# Substitutions in a minibinder against a Bacteroidota acyltransferase domain protein

The starting design is a 69-residue minibinder that lays two helices against its target, a phospholipid/glycerol acyltransferase domain-containing protein from Bacteroidota.

Starting design: DEIGRELNKELDEMVKEVLDRLEEVKQKFKGSKEVAKLVKDAVAITKEIELEFTDQIMFEVEAAREAAN

Target, possibly one domain of the protein: MKRAISSFILRLFGWTVVVDVPDYPKCVICVAPHTSNWDFFIGKLAYLSIGRYAGFMMKKEWFFPPLGSLLKSMGGVPVSRDRHTDMVSQLVEIFKSRKRFSIAITPEATRKANADWKKGFYYIARDAEVPIVLAYIDYKDKEVGIKKVFMPTGDVEKDMRMIKSYYKSFHARRPENFVTGL

Predicted starting complex, target first:
């Protein structure tokens, strides 16, 4: 099963998974630091290893038969690119239409240093009224996990500072590219 | 384009490293049907993640273009 196989791969590369957050039926998964391709790989394996499923966004153009059925079965979520800023609205509508849904988002949006973190994940969680699970990846301890949950208060600037503060001490694969701007 | 090529190169390097490590396991336990199946399933999961990650790279290229403005 994917749980056991994902665990095997993580152990093969020396990674430990920590889970201290309930399996919410609906949540936004904030993932940081993001400075390398390994971040995504390790993060995805970690989530598979604990038997939790997270959707991922894909361009709507990929969802043609027969590929569309395959991608949806893998957790692909079709998103329209016509209105780039409309991504928040599309995901909020999906949250409202489903009993279970979660999606992983990297607010840094790039593996280069970027202190101006994107707030889309926050607005999605706020408007869908779901918790934000703060997933972390730490290369010093080779630890990946979910230990903290954040509920949007509505004060986006204060909330973003608190979220950035949580991530500040984790050790990125390329530390020079991980900045919070605090 | 250039950002996209760099990200795809890094992806290829990562995938190769994972697949090479899995091949080492397969060779070390040559003759074990259980290990061969485990490695086969691990390769399949790695390929599924690679497909997902390819699309994620496109989002990062878009973000990098916005940051350059």
């Amino acid at each position: 099963m994917k749980r056991a196989i994902s665990s095997f791969i993580l152990r093969l590369f020396g990674w430990t998974v920590v889970v201290d957050v309930p399996d919410y039926p609906k949540c936004v998964i904030c993932v940081a630091p993001h400075t390398s391709n390994w971040d995504f790989f390790i993060g995805k394996l970690a989530y598979l290893s604990i038997g939790r499923y997270a959707g991922f966004m894909m361009k709507k153009e990929w969802f043609f038969p027969p590929l569309g059925s395959l991608l949806k079965s893998m957790g692909g979520v079709p998103v329209s690119r016509d209105r780039h800023t409309d991504m928040v609205s599309q995901l909020v509508e999906i949250f409202k239409s489903r009993k279970r849904f979660s999606i992983a988002i990297t607010p840094e949006a790039t593996r280069k240093a970027n202190a101006d973190w994107k707030k889309g994940f926050y607005y999605i969680a706020r408007d869908a009224e779901v918790p934000i699970v703060l997933a972390y990846i730490d290369y010093k301890d080779k630890e990946v996990g979910i230990k903290k949950v954040f509920m949007p208060t509505g004060d986006v600037e204060k909330d973003m500072r608190m979220i950035k503060s949580y991530y500040k001490s984790f050790h990125a694969r390329r530390p020079e590219n991980f900045v919070t701007g605090l | 384009d250039e950002i996209g090529r760099e990200l795809n190169k890094e992806l290829d390097e990562m995938v190769k490293e994972v697949l090479d490590r899995l091949e080492e396991v397969k060779q070390k336990f040559k003759g074990s049907k259980e290990v061969a199946k485990l490695v086969k399933d691990a390769v399949a999961i790695t390929k599924e993640i690679e497909l997902e990650f390819t699309d994620q790279i496109m989002f990062e290229v878009e973000a990098a273009r916005e940051a350059a403005n």

Binder helix 1 runs from the target's R111 and R174, past W38 and F41, to F8 and L12. Helix 2 returns over the target's I5, F40 and K44 toward H34 and R81. All structures here are predicted, and the binding outcomes are computed from them rather than measured.

Substitutions always name binder residues. Each variant is made from the running best, initially the starting design, and replaces it only if predicted to bind better.

## 1. M14→N

Q: Binder M14 rests against the target's N37, W38 and F41. True or false: M14→N would outperform the running best.

A: False, it is predicted to underperform. The variant cannot be placed reliably, so its contacts are unknown. Asparagine is probably too short and polar for this aromatic patch.

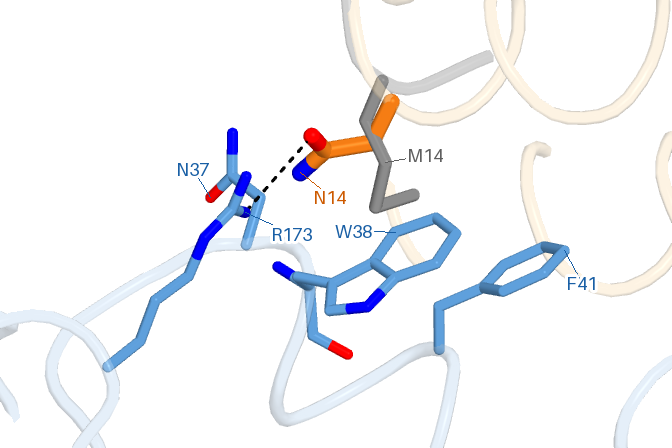
M14→N, with the old side chain gray, the new one orange, and target residues including N37, W38 and F41 blue. Here and below, any dashes link polar atoms that lie close in one sampled model; the text goes by what most predictions agree on, which may be fewer bonds.

## 2. E60→W

Q: Binder E60 hydrogen-bonds to the target's H34 and forms a salt bridge with R111. Which way does binding move with E60→W?

A: Downward: predicted binding deteriorates. No dependable pose emerges, but a bulky, neutral indole seems a poor replacement for a carboxylate with polar partners.

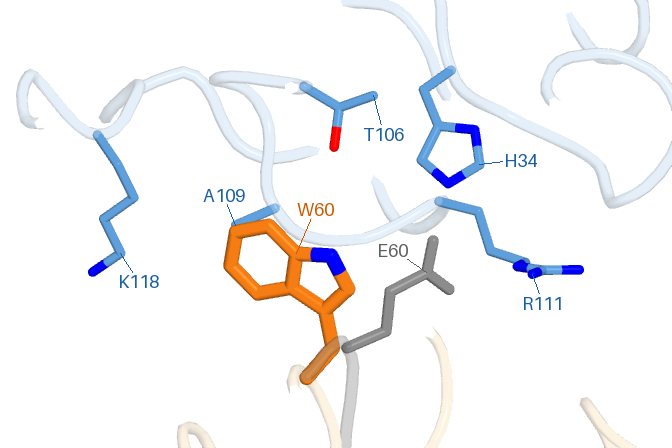
E60→W laid onto the earlier design's pose, near target H34, A109 and R111.

## 3. F53→I

Q: Binder F53 lies against the target's N37 and F40. Is F53→I an upgrade?

A: Yes, a large predicted upgrade, and it is carried forward. Isoleucine keeps both partners. Binder L11 now meets target N37, binder E10 loses a backbone hydrogen bond there, and binder E60 trades target H34 for T110. The smaller side chain may let the helices settle more comfortably.

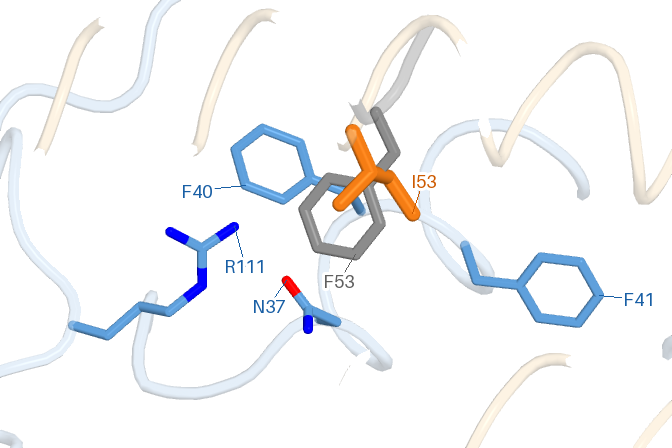
F53→I beside target N37, F40 and F41.

## 4. I3→Y

Q: Binder I3, early in helix 1, has no lasting contact with the target. True or false: I3→Y would beat the running best.

A: True, it is predicted to bind better, and Y3 is kept. Tyrosine hydrogen-bonds to target T110 and the backbone of R111, and leans on K112. Its length and hydroxyl likely let it engage a loop that isoleucine could not.

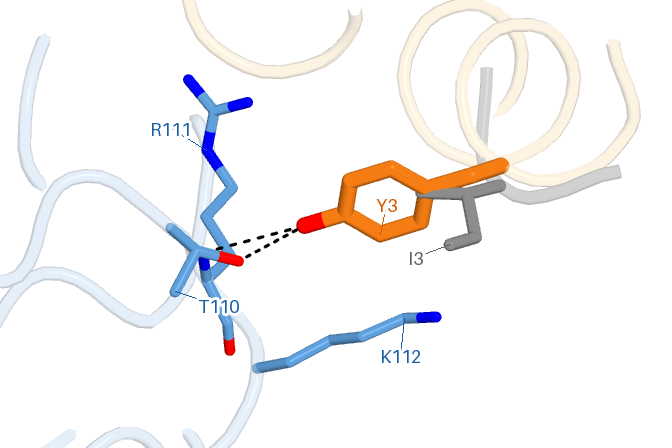
I3→Y beside target T110, R111 and K112.

## 5. I45→L/D55→L

Q: Binder I45 touches target K2 and I5. Binder D55 touches target M58 and W62, hydrogen-bonding to W62 and the K59 backbone. In which direction does I45→L/D55→L take binding?

A: Upward: modelled binding improves, and both substitutions join the running best. Binder L45 adds the target's S6, L45 and L48, while binder L55 gives up the hydrogen bonds and sits against target W62 and L71. Broader nonpolar packing may explain the gain, though neither substitution is tested alone.

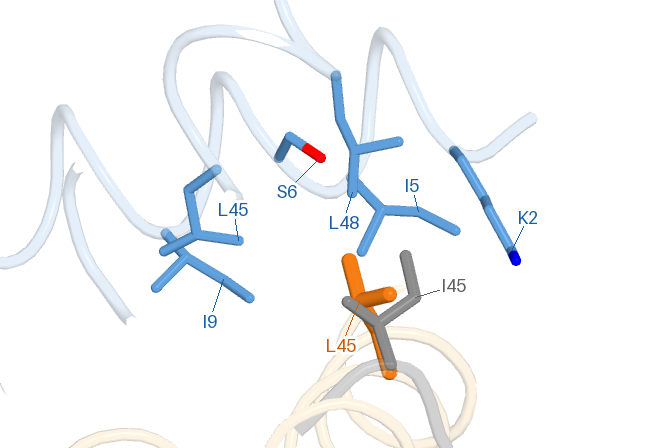
I45→L among target K2, I5, S6, L45 and L48.

## 6. E60→I

Q: Binder E60 now hydrogen-bonds to target H34 and the backbone of T110 and R111, and pairs with R111's charge. Is E60→I an upgrade?

A: No, a predicted downgrade. Isoleucine only grazes target A109 and R111, and binder F59 loses target M57, M58 and V79. The polar network probably helps anchor this end of helix 2.

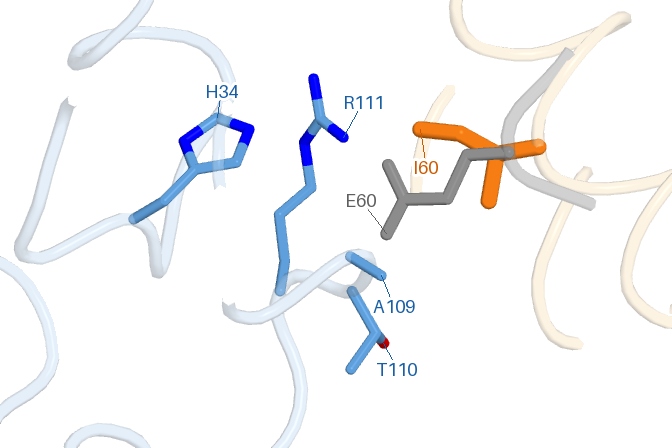
E60→I beside target H34, A109, T110 and R111.

## 7. E66→Q

Q: Binder E66, near the end of helix 2, forms a salt bridge with target R81. True or false: E66→Q would outperform the running best.

A: False, the two are predicted to tie. Glutamine merely brushes R81. The bridge may be dispensable because binder E62 also pairs with that arginine.

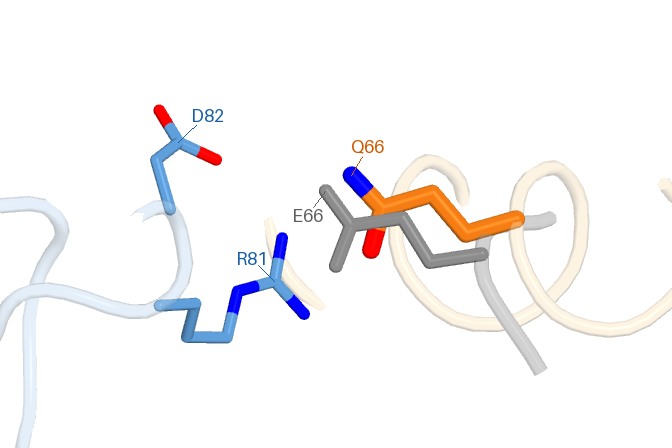
E66→Q near target R81 and D82.

## 8. T46→V

Q: Binder T46, in helix 2, touches target F41. What direction does binding take with T46→V?

A: No change is predicted. Valine keeps the F41 contact, although binder E60 loses its packing against target A109 and T110. Threonine and valine have similar shapes, which suggests the hydroxyl matters little here.

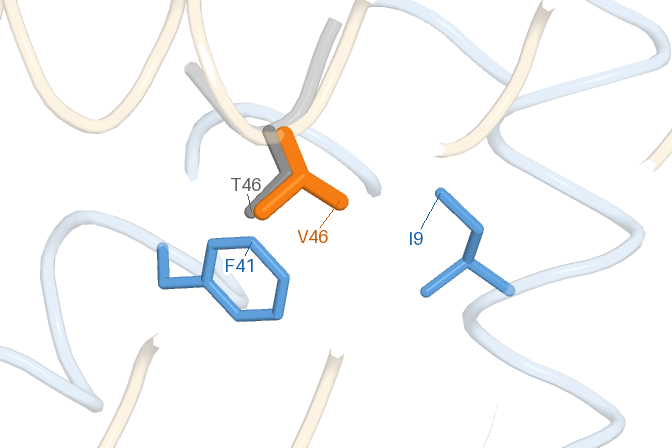
T46→V beside target I9 and F41.

## 9. L51→W

Q: Binder L51, midway along helix 2, only skims target L70. Is L51→W an upgrade?

A: No, more of a sidegrade in the prediction. Tryptophan spreads over target L67, L70, L71 and M74, but binder E48, E52 and L55 lose packing against target M74, K44 and L71, respectively. Gains and losses may cancel.

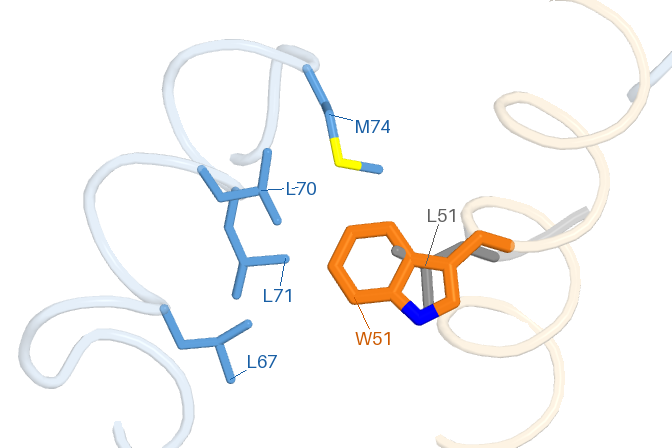
L51→W beside target L67, L70, L71 and M74.

## 10. E52→I

Q: Binder E52 lies against target F40, K44, F56 and M74, with a salt bridge to K44. True or false: E52→I would bind better than the running best.

A: False, a tie is expected. Isoleucine loses K44 but keeps F40, F56 and M74. A better match to those nonpolar neighbours may offset the missing charge pair.

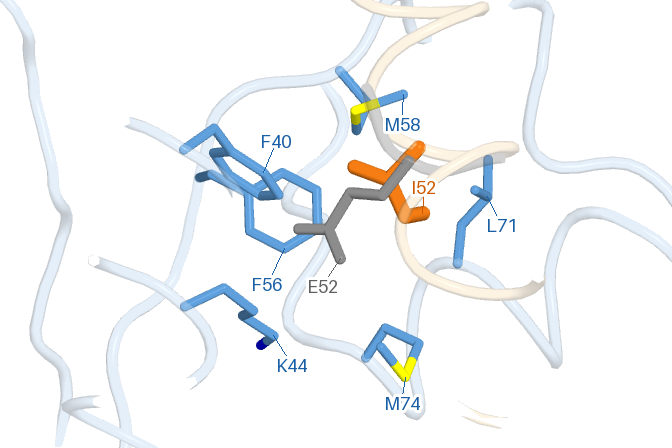
E52→I among target F40, K44, F56 and M74.

## 11. L22→Y/L38→M

Q: Binder L22 in helix 1 touches target F8, and binder L38 in helix 2 touches target I5 and F8. Which way does L22→Y/L38→M shift binding?

A: Neither way, as modelled. Tyrosine moves to target I9 and L12, while methionine keeps leucine's partners. This nonpolar surface seems accommodating, though opposing effects could be hidden within the pair.

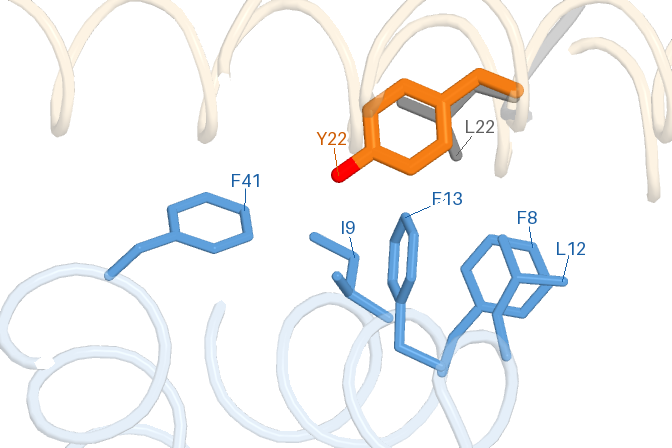
L22→Y near target F8, I9 and L12.

## 12. E62→F

Q: Binder E62 forms salt bridges with the target's K59 and R81. Is E62→F an upgrade?

A: No, a computed downgrade. Phenylalanine lies against both residues but cannot balance their positive charges. Charge pairing appears to be worth more here than packing alone.

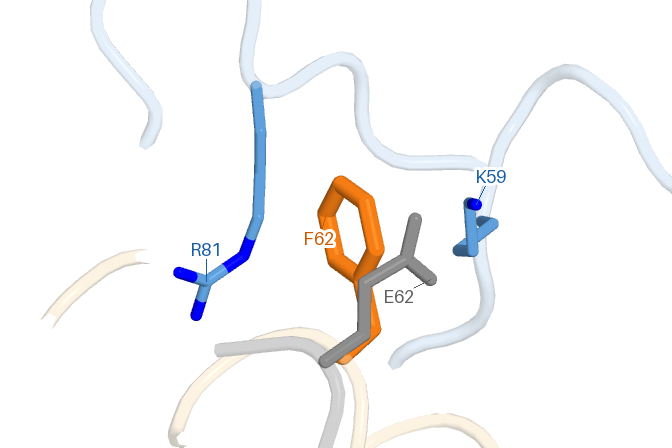
E62→F beside target K59 and R81.

## 13. E60→S

Q: Binder E60 links the target's H34 with its A109–R111 loop. True or false: E60→S would outdo the running best.

A: False, it is expected to underperform. Serine makes no persistent contact with the target. Polarity alone seems insufficient: since tryptophan and isoleucine also fall short, the site likely favors glutamate's reach and charge together.

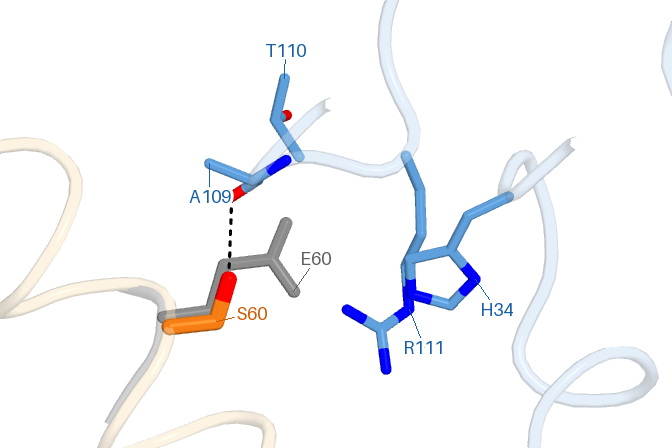
E60→S near target H34, A109, T110 and R111.

## 14. F59→L

Q: Binder F59 spans the target's strand residues M57, M58, K59 and V79, plus R81. In which direction does F59→L move binding?

A: There is no predicted shift. Leucine covers a smaller patch of target M58, K59 and W62, and binder Q56 loses its hydrogen bond to the target's M57 backbone. The aromatic ring appears dispensable.

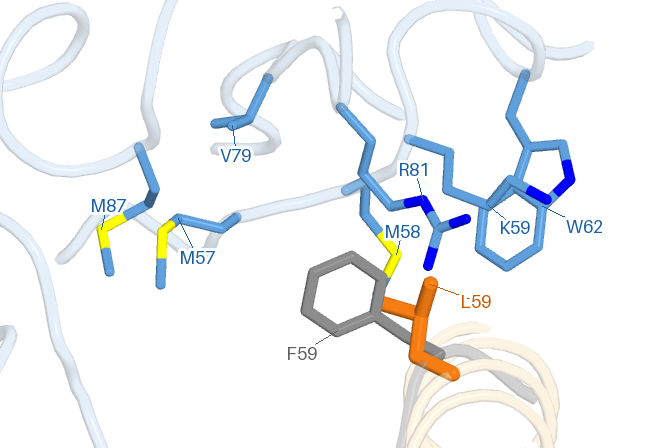
F59→L near target M58, K59, W62 and V79.

## 15. L55→I

Q: Binder L55 nestles against the target's W62 and L71. Is L55→I an upgrade?

A: No, a predicted sidegrade. Isoleucine keeps target L71 and exchanges W62 for M58, while binder F59 loses target V79 and R81. This nonpolar patch seems to accept either branching pattern.

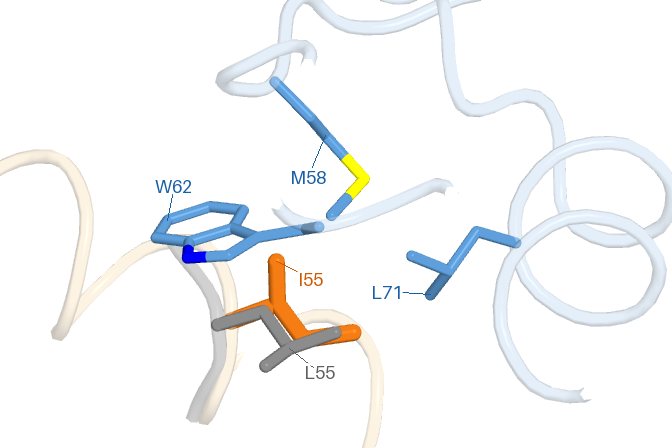
L55→I beside target M58, W62 and L71.

## 16. F59→D

Q: Binder F59 lays its ring across target M57, M58, K59, V79 and R81. True or false: F59→D would outperform the running best.

A: False, the computed result is a tie. Aspartate forms a salt bridge with target K59 and hydrogen-bonds to its backbone and to W62. These bonds may compensate for the lost packing, at a site offering both polar and nonpolar partners.

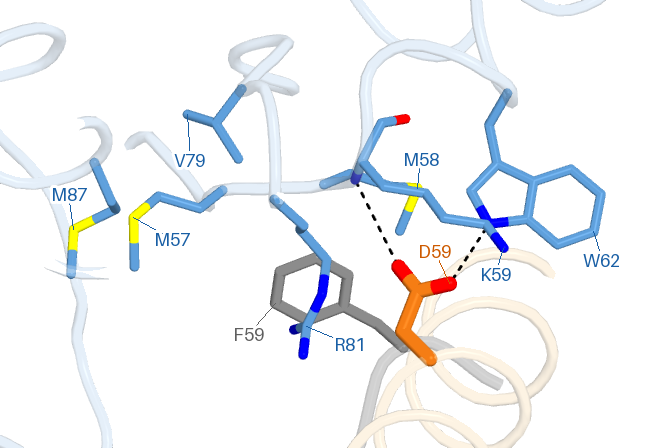
F59→D near target M57, K59, W62 and R81.

## 17. E48→S

Q: Binder E48 forms a salt bridge with target K2 and touches M74. Which way does binding go with E48→S?

A: Predicted binding holds about level. Serine loses the bridge and scarcely reaches M74. A charge pair so near the target chain's start may be too mobile to contribute much.

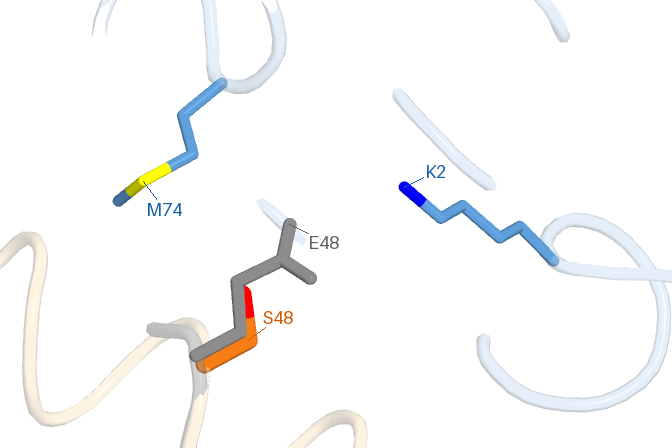
E48→S near target K2 and M74.

## 18. M14→F

Q: Binder M14 still sits against the target's N37, W38 and F41. Is M14→F an upgrade?

A: No, a modelled downgrade. Phenylalanine keeps W38 and F41 but loses N37. Binder E10 and R21 lose hydrogen bonds to target S36 and the L12 backbone, and binder T46 leaves target F41. Taken with the asparagine result, this suggests a need for a side chain both nonpolar and flexible.

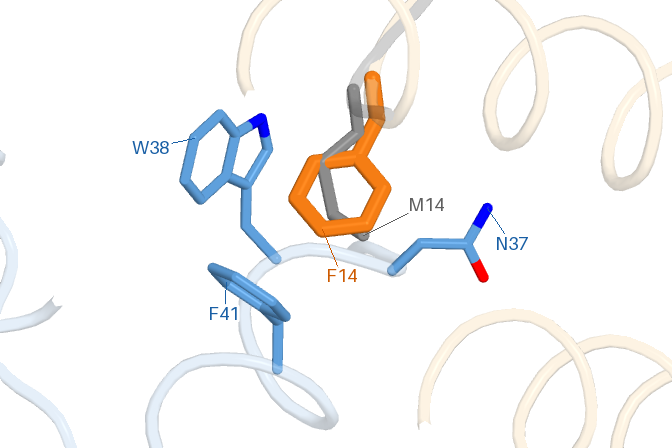
M14→F beside target N37, W38 and F41.

## The overall best design

The best design carries I3→Y/I45→L/F53→I/D55→L. It is predicted to bind far better than the starting design, with a confidently modelled interface.

Its sequence: DEYGRELNKELDEMVKEVLDRLEEVKQKFKGSKEVAKLVKDAVALTKEIELEITLQIMFEVEAAREAAN

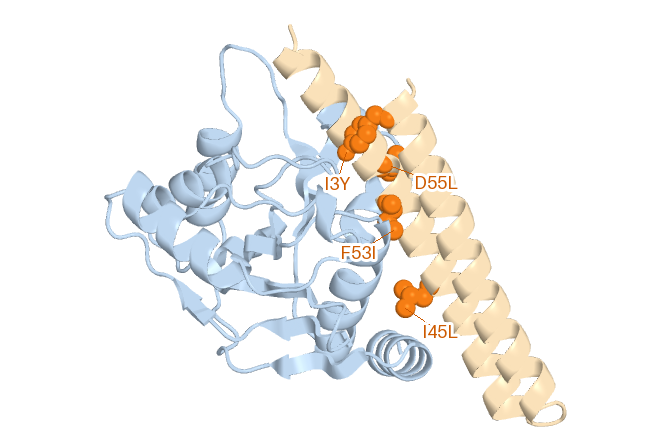
The whole complex, with the target pale blue, the binder pale orange, and side chains that differ from the start as orange spheres.

## What this target wants from a binder

The predictions favor a nonpolar core fitted to the target's N37, W38, F40 and F41, with flexible methionine at binder position 14 and compact isoleucine at 53. Leucines at binder positions 45 and 55 are favored as a pair. Binder V18, A42 and I49 also line the interface, but are untested.

Around that core, the predictions favor specific polar partners: tyrosine at binder position 3 for the target's T110–K112 loop, glutamate at 60 for target H34, T110 and R111, and glutamate at 62 for target K59 and R81. Binder positions 46, 48, 51, 52, 59 and 66 tolerate the substitutions tried, as do 22 and 38 together, so neither a salt bridge nor a wider contact patch guarantees better predicted binding.

The choices to avoid in the binder, on these predictions, are phenylalanine at 14, 53 or 62, asparagine at 14, and a neutral replacement for glutamate at 60.